How can a helical binder hold a surface that mixes basic side chains, exposed backbone and scattered hydrophobic patches? That was the problem posed by a site, made largely of loops, on the bacterial large ribosomal subunit protein uL24.

Target sequence: MANKIKKGDTVVVLSGKDKGKTGEVTQALPKDGKVVVAGVNVITRHRKPTQQNPQGGLERKEAPLFASKVALADPKTGKPTRVRFETRDGKKVRVAVKSGETING

Starting minibinder, 83 residues: SPEEELDDLQEIEYIYDRIQAQLRAMREMLAEPGVDRAAVREDYEEAVEFLRDFIGDMSPRAQRVARRLLREFQREAERLLRQ

Modelled complex:
Amino acid sequence: MANKIKKGDTVVVLSGKDKGKTGEVTQALPKDGKVVVAGVNVITRHRKPTQQNPQGGLERKEAPLFASKVALADPKTGKPTRVRFETRDGKKVRVAVKSGETING
Amino acid sequence: SPEEELDDLQEIEYIYDRIQAQLRAMREMLAEPGVDRAAVREDYEEAVEFLRDFIGDMSPRAQRVARRLLREFQREAERLLRQ
């Protein structure tokens, strides 16, 4: 299905604190209905001090978010877009309907 | 044509799947103690806006089916938000 979100896709966040941000899907979690998106849903976690890192510290990482909170982004505009399959040079590619731009996949 | 019918069915399936994912997300969020219900409503309203925009670009036949799915979604979502 051309509109399904997969690893490597650029998506835009539709709601919440990160609304309007775009980012690349770094991990798809289909069993949980979630995705991990670079630069989106970043959480902060304390690491306890250890012998190797006696100061400890803050670690930031992208937490999974519900896939329903994002949509495929038009590569030209960054806005949510419909996608269809087209055949180009003998290969089936995904294309953003309104801009005509190819979606990496 | 068979290709147009297949595209319509795939887009309707996408709408359905996305609605089910949104309802799952809402149920999970609302089950948490201390949930910010206003944030859940905001997420829901943005989802409706996206779905309407997506549906508006579909064929007229597919739009009728998808808009019925959207209405059913909104009825269930509003029930969840009211408890």

All structures and outcomes here were computed rather than measured, with each mutation's effect inferred from a predicted interface. Mutations were made only in the binder, always on the current lead, which was initially the starting design.

Trial 1 combined A25G and D57S. Ala25, on the binder's first helix, rested against target Phe66, while Asp57, on its second, touched target Arg82 and formed a salt bridge with Lys98. Predicted binding under these mutations was severely impaired, and no reliable pose emerged. Glycine may have destabilized the helix, or serine may have sacrificed a useful charge.

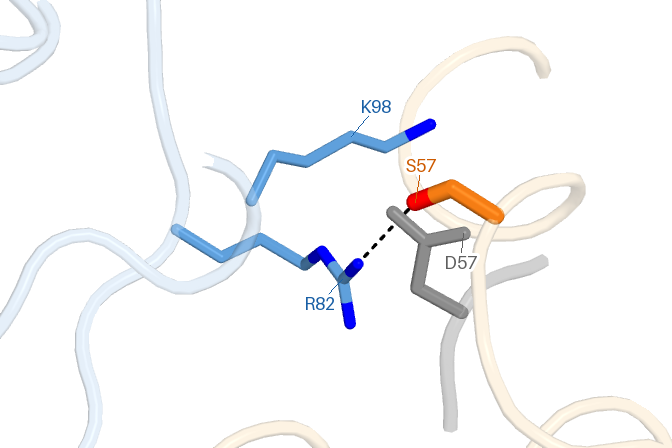
D57S beside target Arg82 and Lys98, with the old side chain gray, the new one orange and target residues blue. In every panel, a dashed line is a polar contact in that particular model; the description keeps to bonds found in a majority of the models.

Trial 2 introduced D43H and E46V on the second helix. Asp43 had hydrogen-bonded to target Ser15 and paired with Lys69; Glu46 had touched target Ser15 and paired with Lys19. With both mutations, the modelled complex seemed more tightly bound, and this variant became the current lead. His43 hydrogen-bonded to target Ser15 and Ser68 and lay against Ser68 and Lys69, while Val46 met target Leu14 and Ser15. A closer fit perhaps outweighed the lost salt bridges, though neither mutation was tested alone.

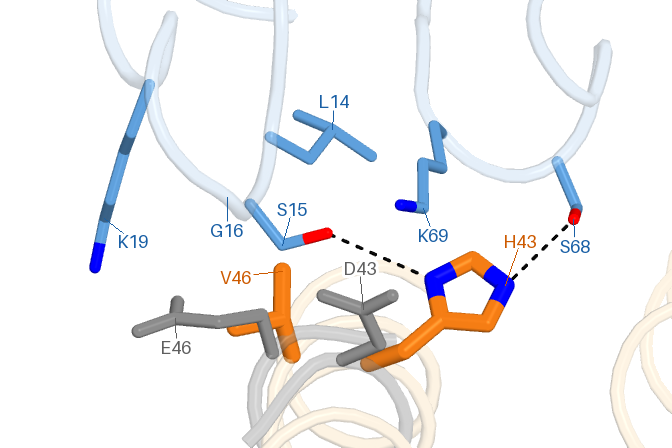
D43H and E46V among target Leu14, Ser15, Lys19, Ser68 and Lys69.

In trial 3, the binder was altered by E13V, next to target Met1, and D57K, where aspartate had engaged target Arg82 and Lys98. Its predicted grip was greatly loosened, leaving no dependable pose. Lysine was plausibly repelled by those basic neighbours.

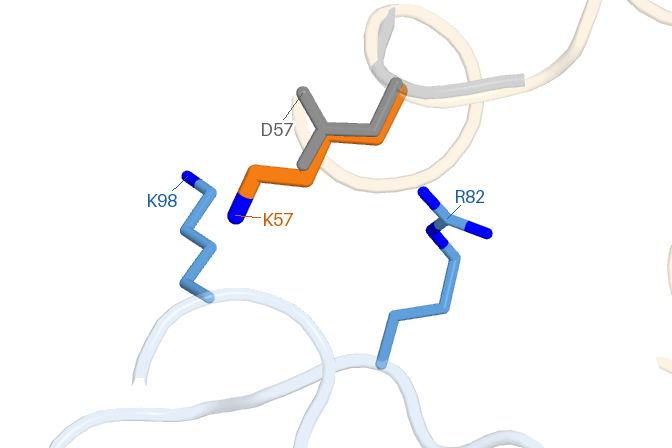
D57K overlaid on the earlier design's pose, near target Arg82 and Lys98.

Trial 4 tested E42Y alone, at a glutamate that only grazed target Ser15, Gly16 and Lys19. Against the current lead, the variant was predicted to bind far more weakly and could not be placed with confidence. Such faint original contacts hardly explained the loss, but the ring may have been too bulky beside this loop.

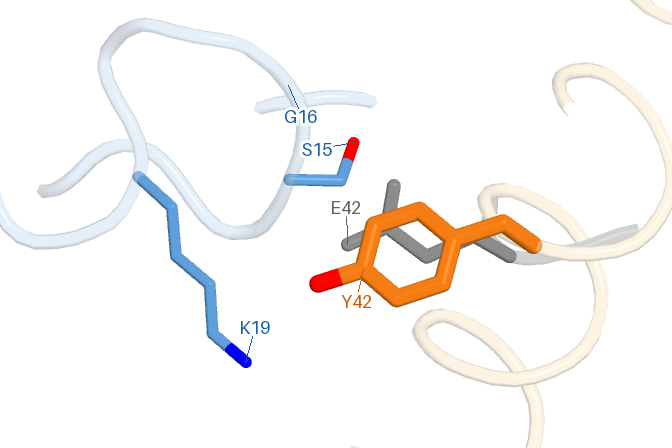
E42Y beside target Ser15, Gly16 and Lys19.

Trial 5 paired E11D with A25I. Glu11 had formed salt bridges with target Arg82 and Arg84, and Ala25 had touched target Phe66. Following these mutations, computed binding was sharply reduced, with no convincing pose. Branched isoleucine may have crowded Phe66, although the shortened acid's effect could not be separated here.

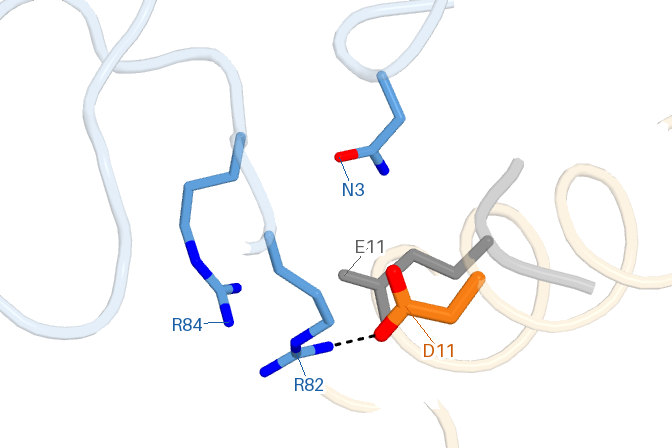
E11D near target Asn3, Arg82 and Arg84.

Trial 6 made R18Y and H43Y. Arg18 had hydrogen-bonded to the target backbone at Ser68 and Val70, and His43 had sat among target Ser15, Ser68 and Lys69. Predicted binding under this pair was badly impaired, and the binder's placement became uncertain. Tyrosine probably could not replace arginine as a donor to several backbone carbonyls, and may also have overfilled the histidine's space.

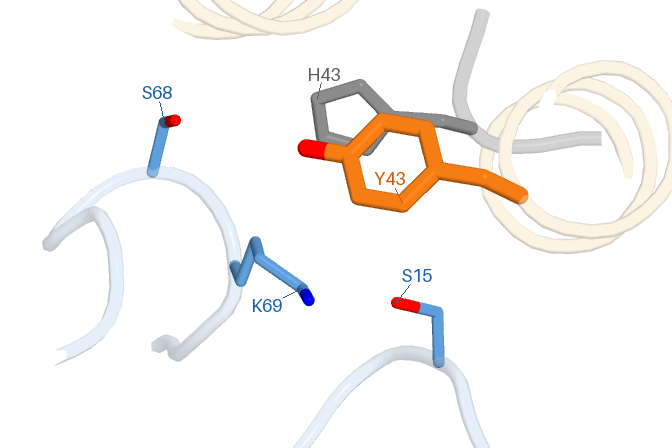
H43Y beside target Ser15, Ser68 and Lys69.

Trial 7 joined A25E, facing target Phe66, with D53Q, where aspartate had merely brushed target Lys98. With these mutations, the modelled complex seemed much more loosely bound. Glu25 still touched Phe66 and added a hydrogen bond to target Ser68, but Gln53 found no lasting partner and binder Arg24 left target Asp32. Partly burying a charge may have cost more than the new bond returned.

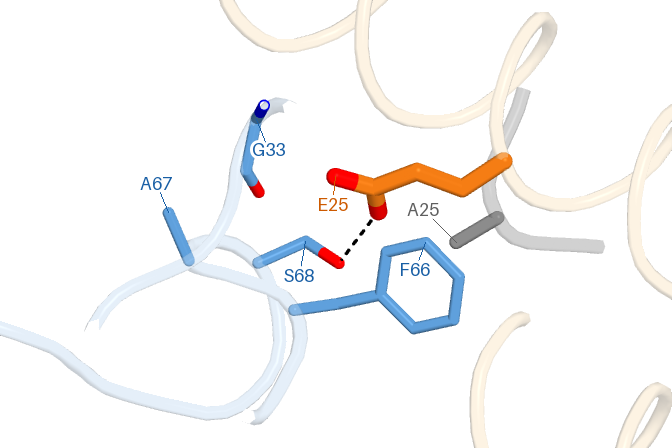
A25E among target Gly33, Phe66, Ala67 and Ser68.

In trial 8, the binder received E13D and F50M. Glu13 had touched target Met1, and Phe50 had covered target Leu14, Ala71 and Pro80. The predicted grip stayed about as it was, so the current lead was retained. Asp13 scarcely reached Met1, and Met50 kept only Leu14. Shifts elsewhere may have compensated, as binder Tyr14 gained target Arg82 and binder Phe54 gained target Pro80 and Thr81.

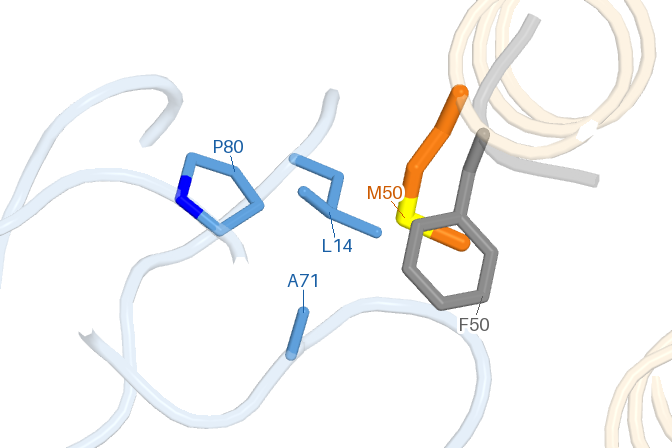
F50M facing target Leu14, Ala71 and Pro80.

Trial 9 combined E13M, again by target Met1, with V46H, where valine had met target Leu14 and Ser15. Compared with the current lead, the variant was expected to bind far more weakly. Met13 hardly touched Met1, while His46 gave up Leu14 and hydrogen-bonded to target Lys19. This suggested that a larger residue fitted poorly near Leu14, though E13M may have contributed.

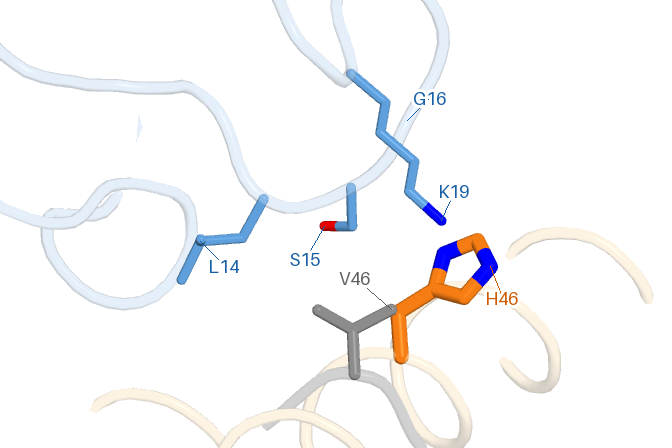
V46H beside target Leu14, Ser15, Gly16 and Lys19.

Trial 10 brought R18F and V46L, replacing the arginine bonded to target Ser68 and Val70 and the valine against target Leu14 and Ser15. Afterwards, predicted binding was greatly reduced, and no trustworthy pose remained. Phenylalanine's side chain offered no hydrogen-bond donor, a likely cause, and leucine may have been too long.

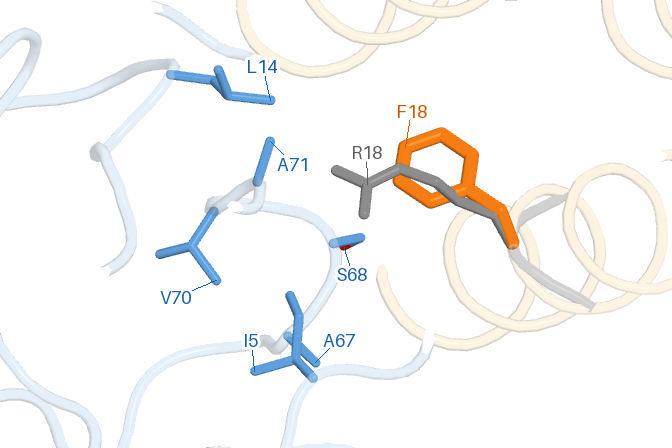
R18F overlaid on the earlier design's pose, near target Ala67, Ser68, Val70 and Ala71.

Trial 11 tested F54Q, at a ring that had leaned on target Asn3 and Arg82. Predicted binding under this mutation was improved, and it joined D43H and E46V in the current lead. Gln54 lay against target Thr81 and Arg82, hydrogen-bonding to both the backbone and side chain of Arg82. Binder Gln10 also reached the backbone of target Phe85. An amide, able to donate and accept hydrogen bonds, apparently suited this polar loop better than an aromatic ring.

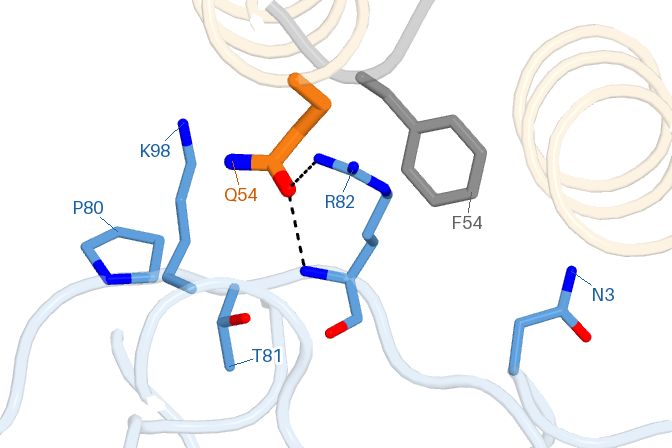
F54Q among target Asn3, Pro80, Thr81 and Arg82.

Trial 12 paired D17E, beside target Met1, with F50Y, over target Leu14, Ala71 and Pro80. With this pair, the computed complex seemed far more loosely bound. Glu17 kept Met1, but Tyr50 held only Leu14, and binder Glu42 and His43 lost hydrogen bonds to the target. The added hydroxyl was probably unwelcome on this hydrophobic patch, although it was not tested separately.

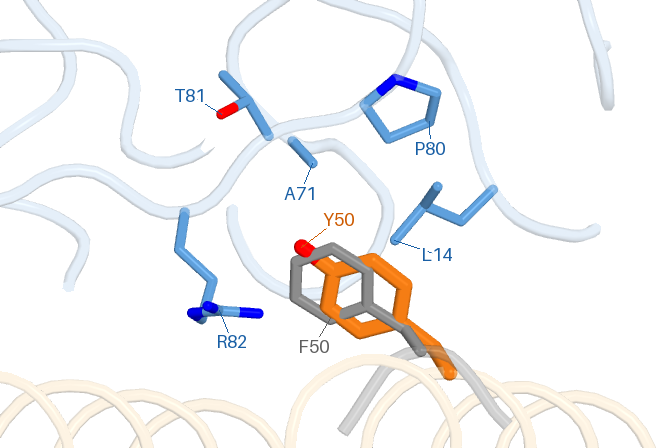
F50Y facing target Leu14, Ala71 and Pro80.

In trial 13, the binder was altered by M29E, where methionine had rested on target Phe66. Its predicted grip was essentially unchanged, and the mutation was not kept. Glu29 retained Phe66 and formed a salt bridge with target Lys69, while binder His43 lost its hydrogen bond to target Ser68. Gain and loss may have cancelled.

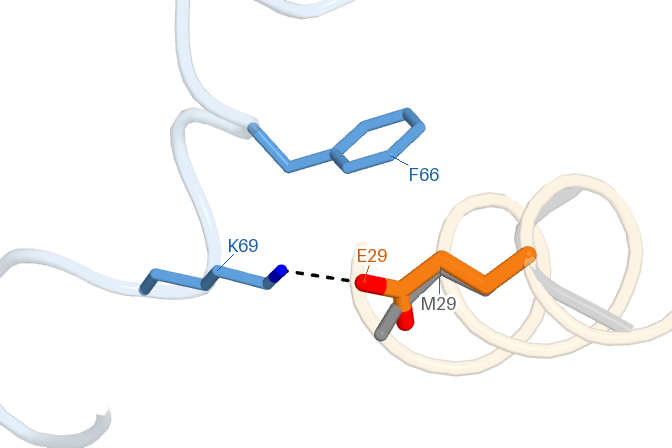
M29E beside target Phe66 and Lys69.

Trial 14 combined M29A, at the same Phe66 contact, with Q54D, where glutamine had engaged target Thr81 and Arg82. Relative to the current lead, the variant was predicted to bind much more weakly and lacked a credible pose. Aspartate, shorter and without a side-chain donor, probably could not sustain glutamine's bonds despite its complementary charge. Alanine may also have left Phe66 less covered.

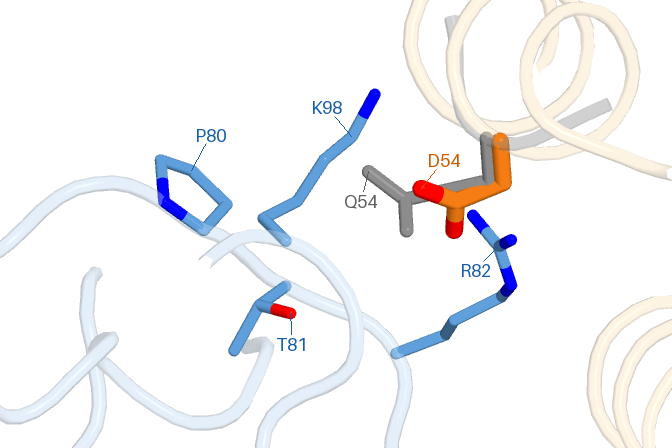
Q54D overlaid on the earlier design's pose, near target Thr81, Arg82 and Lys98.

Trial 15 made E11D and V46S. Glu11 by then paired only with target Arg82, and Val46 touched target Leu14 and Ser15. Following these mutations, predicted binding was enhanced, and both entered the current lead. Asp11 bridged target Arg82 and Arg84, binder Asp7 and Gln10 also engaged Arg84, and Ser46 hydrogen-bonded to the backbone of target Leu14. Either mutation could have driven the gain, but the result pointed to A25I as the likelier problem in trial 5.

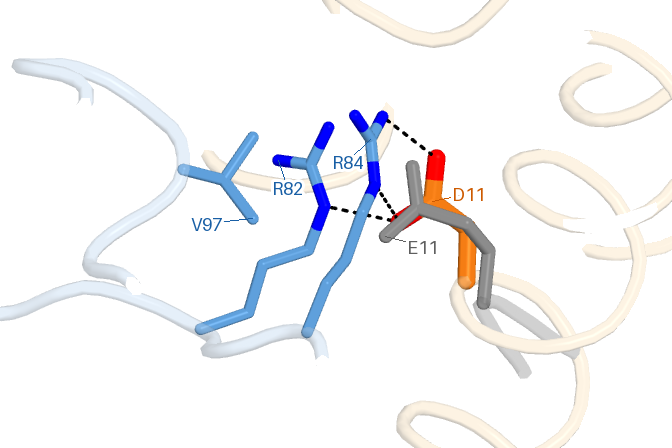
E11D near target Arg82, Arg84 and Val97.

Trial 16 introduced E28N and E42G. Glu28 had touched target Phe66, while Glu42 had met target Ser15 and hydrogen-bonded to the backbone of Gly16. Predicted binding under this pair was roughly preserved, and the current lead stood. Asn28 kept Phe66, whereas Gly42 only skimmed Ser15, suggesting that the contacts of Glu42 had contributed little.

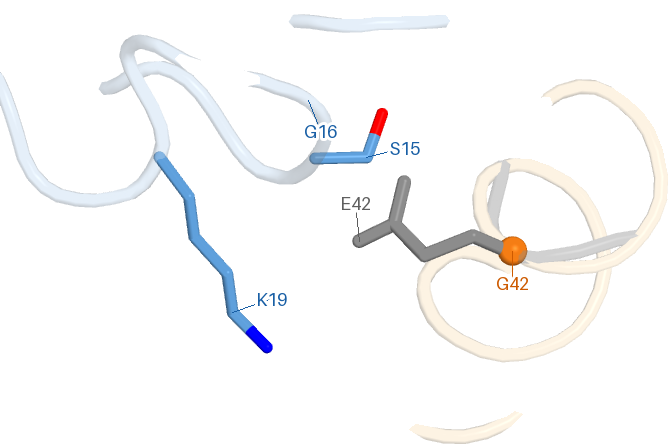
E42G beside target Ser15, Gly16 and Lys19.

The best design overall came from trial 15 and carried E11D, D43H, E46S and F54Q relative to the start. Its interface was confidently modelled, and its predicted binding was far better than the starting design's.

Final sequence: SPEEELDDLQDIEYIYDRIQAQLRAMREMLAEPGVDRAAVREHYESAVEFLRDQIGDMSPRAQRVARRLLREFQREAERLLRQ

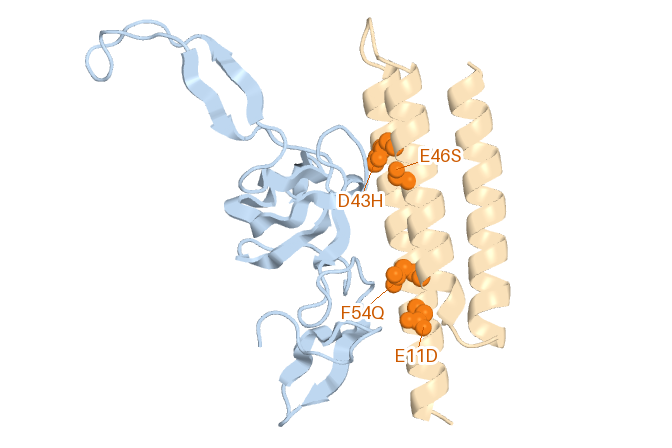
The whole final complex, with the target pale blue, the binder pale orange and side chains differing from the start as orange spheres.

Taken together, the predictions favored acids at binder positions 7, 11 and 57, facing target Arg82, Arg84 and Lys98. They also favored side chains that hydrogen-bonded to exposed target backbone: Arg18 to Ser68 and Val70, Ser46 to Leu14, and Gln54 to Arg82, with F54Q the only gain traced to a single mutation. Binder His43 suited target Ser68 and Lys69, while the target's hydrophobic patches were best met by alanine at binder position 25 and phenylalanine, or possibly methionine, at 50. Positions 28 and 29 tolerated polar replacements.

The predictions disfavored a bulky ring at binder position 42. On the less certain evidence of paired mutations, they also argued against aromatics at 18, replacing Ala25, tyrosine at 43 or 50, residues larger than valine at 46, aspartate at 54 and losing the acid at 57.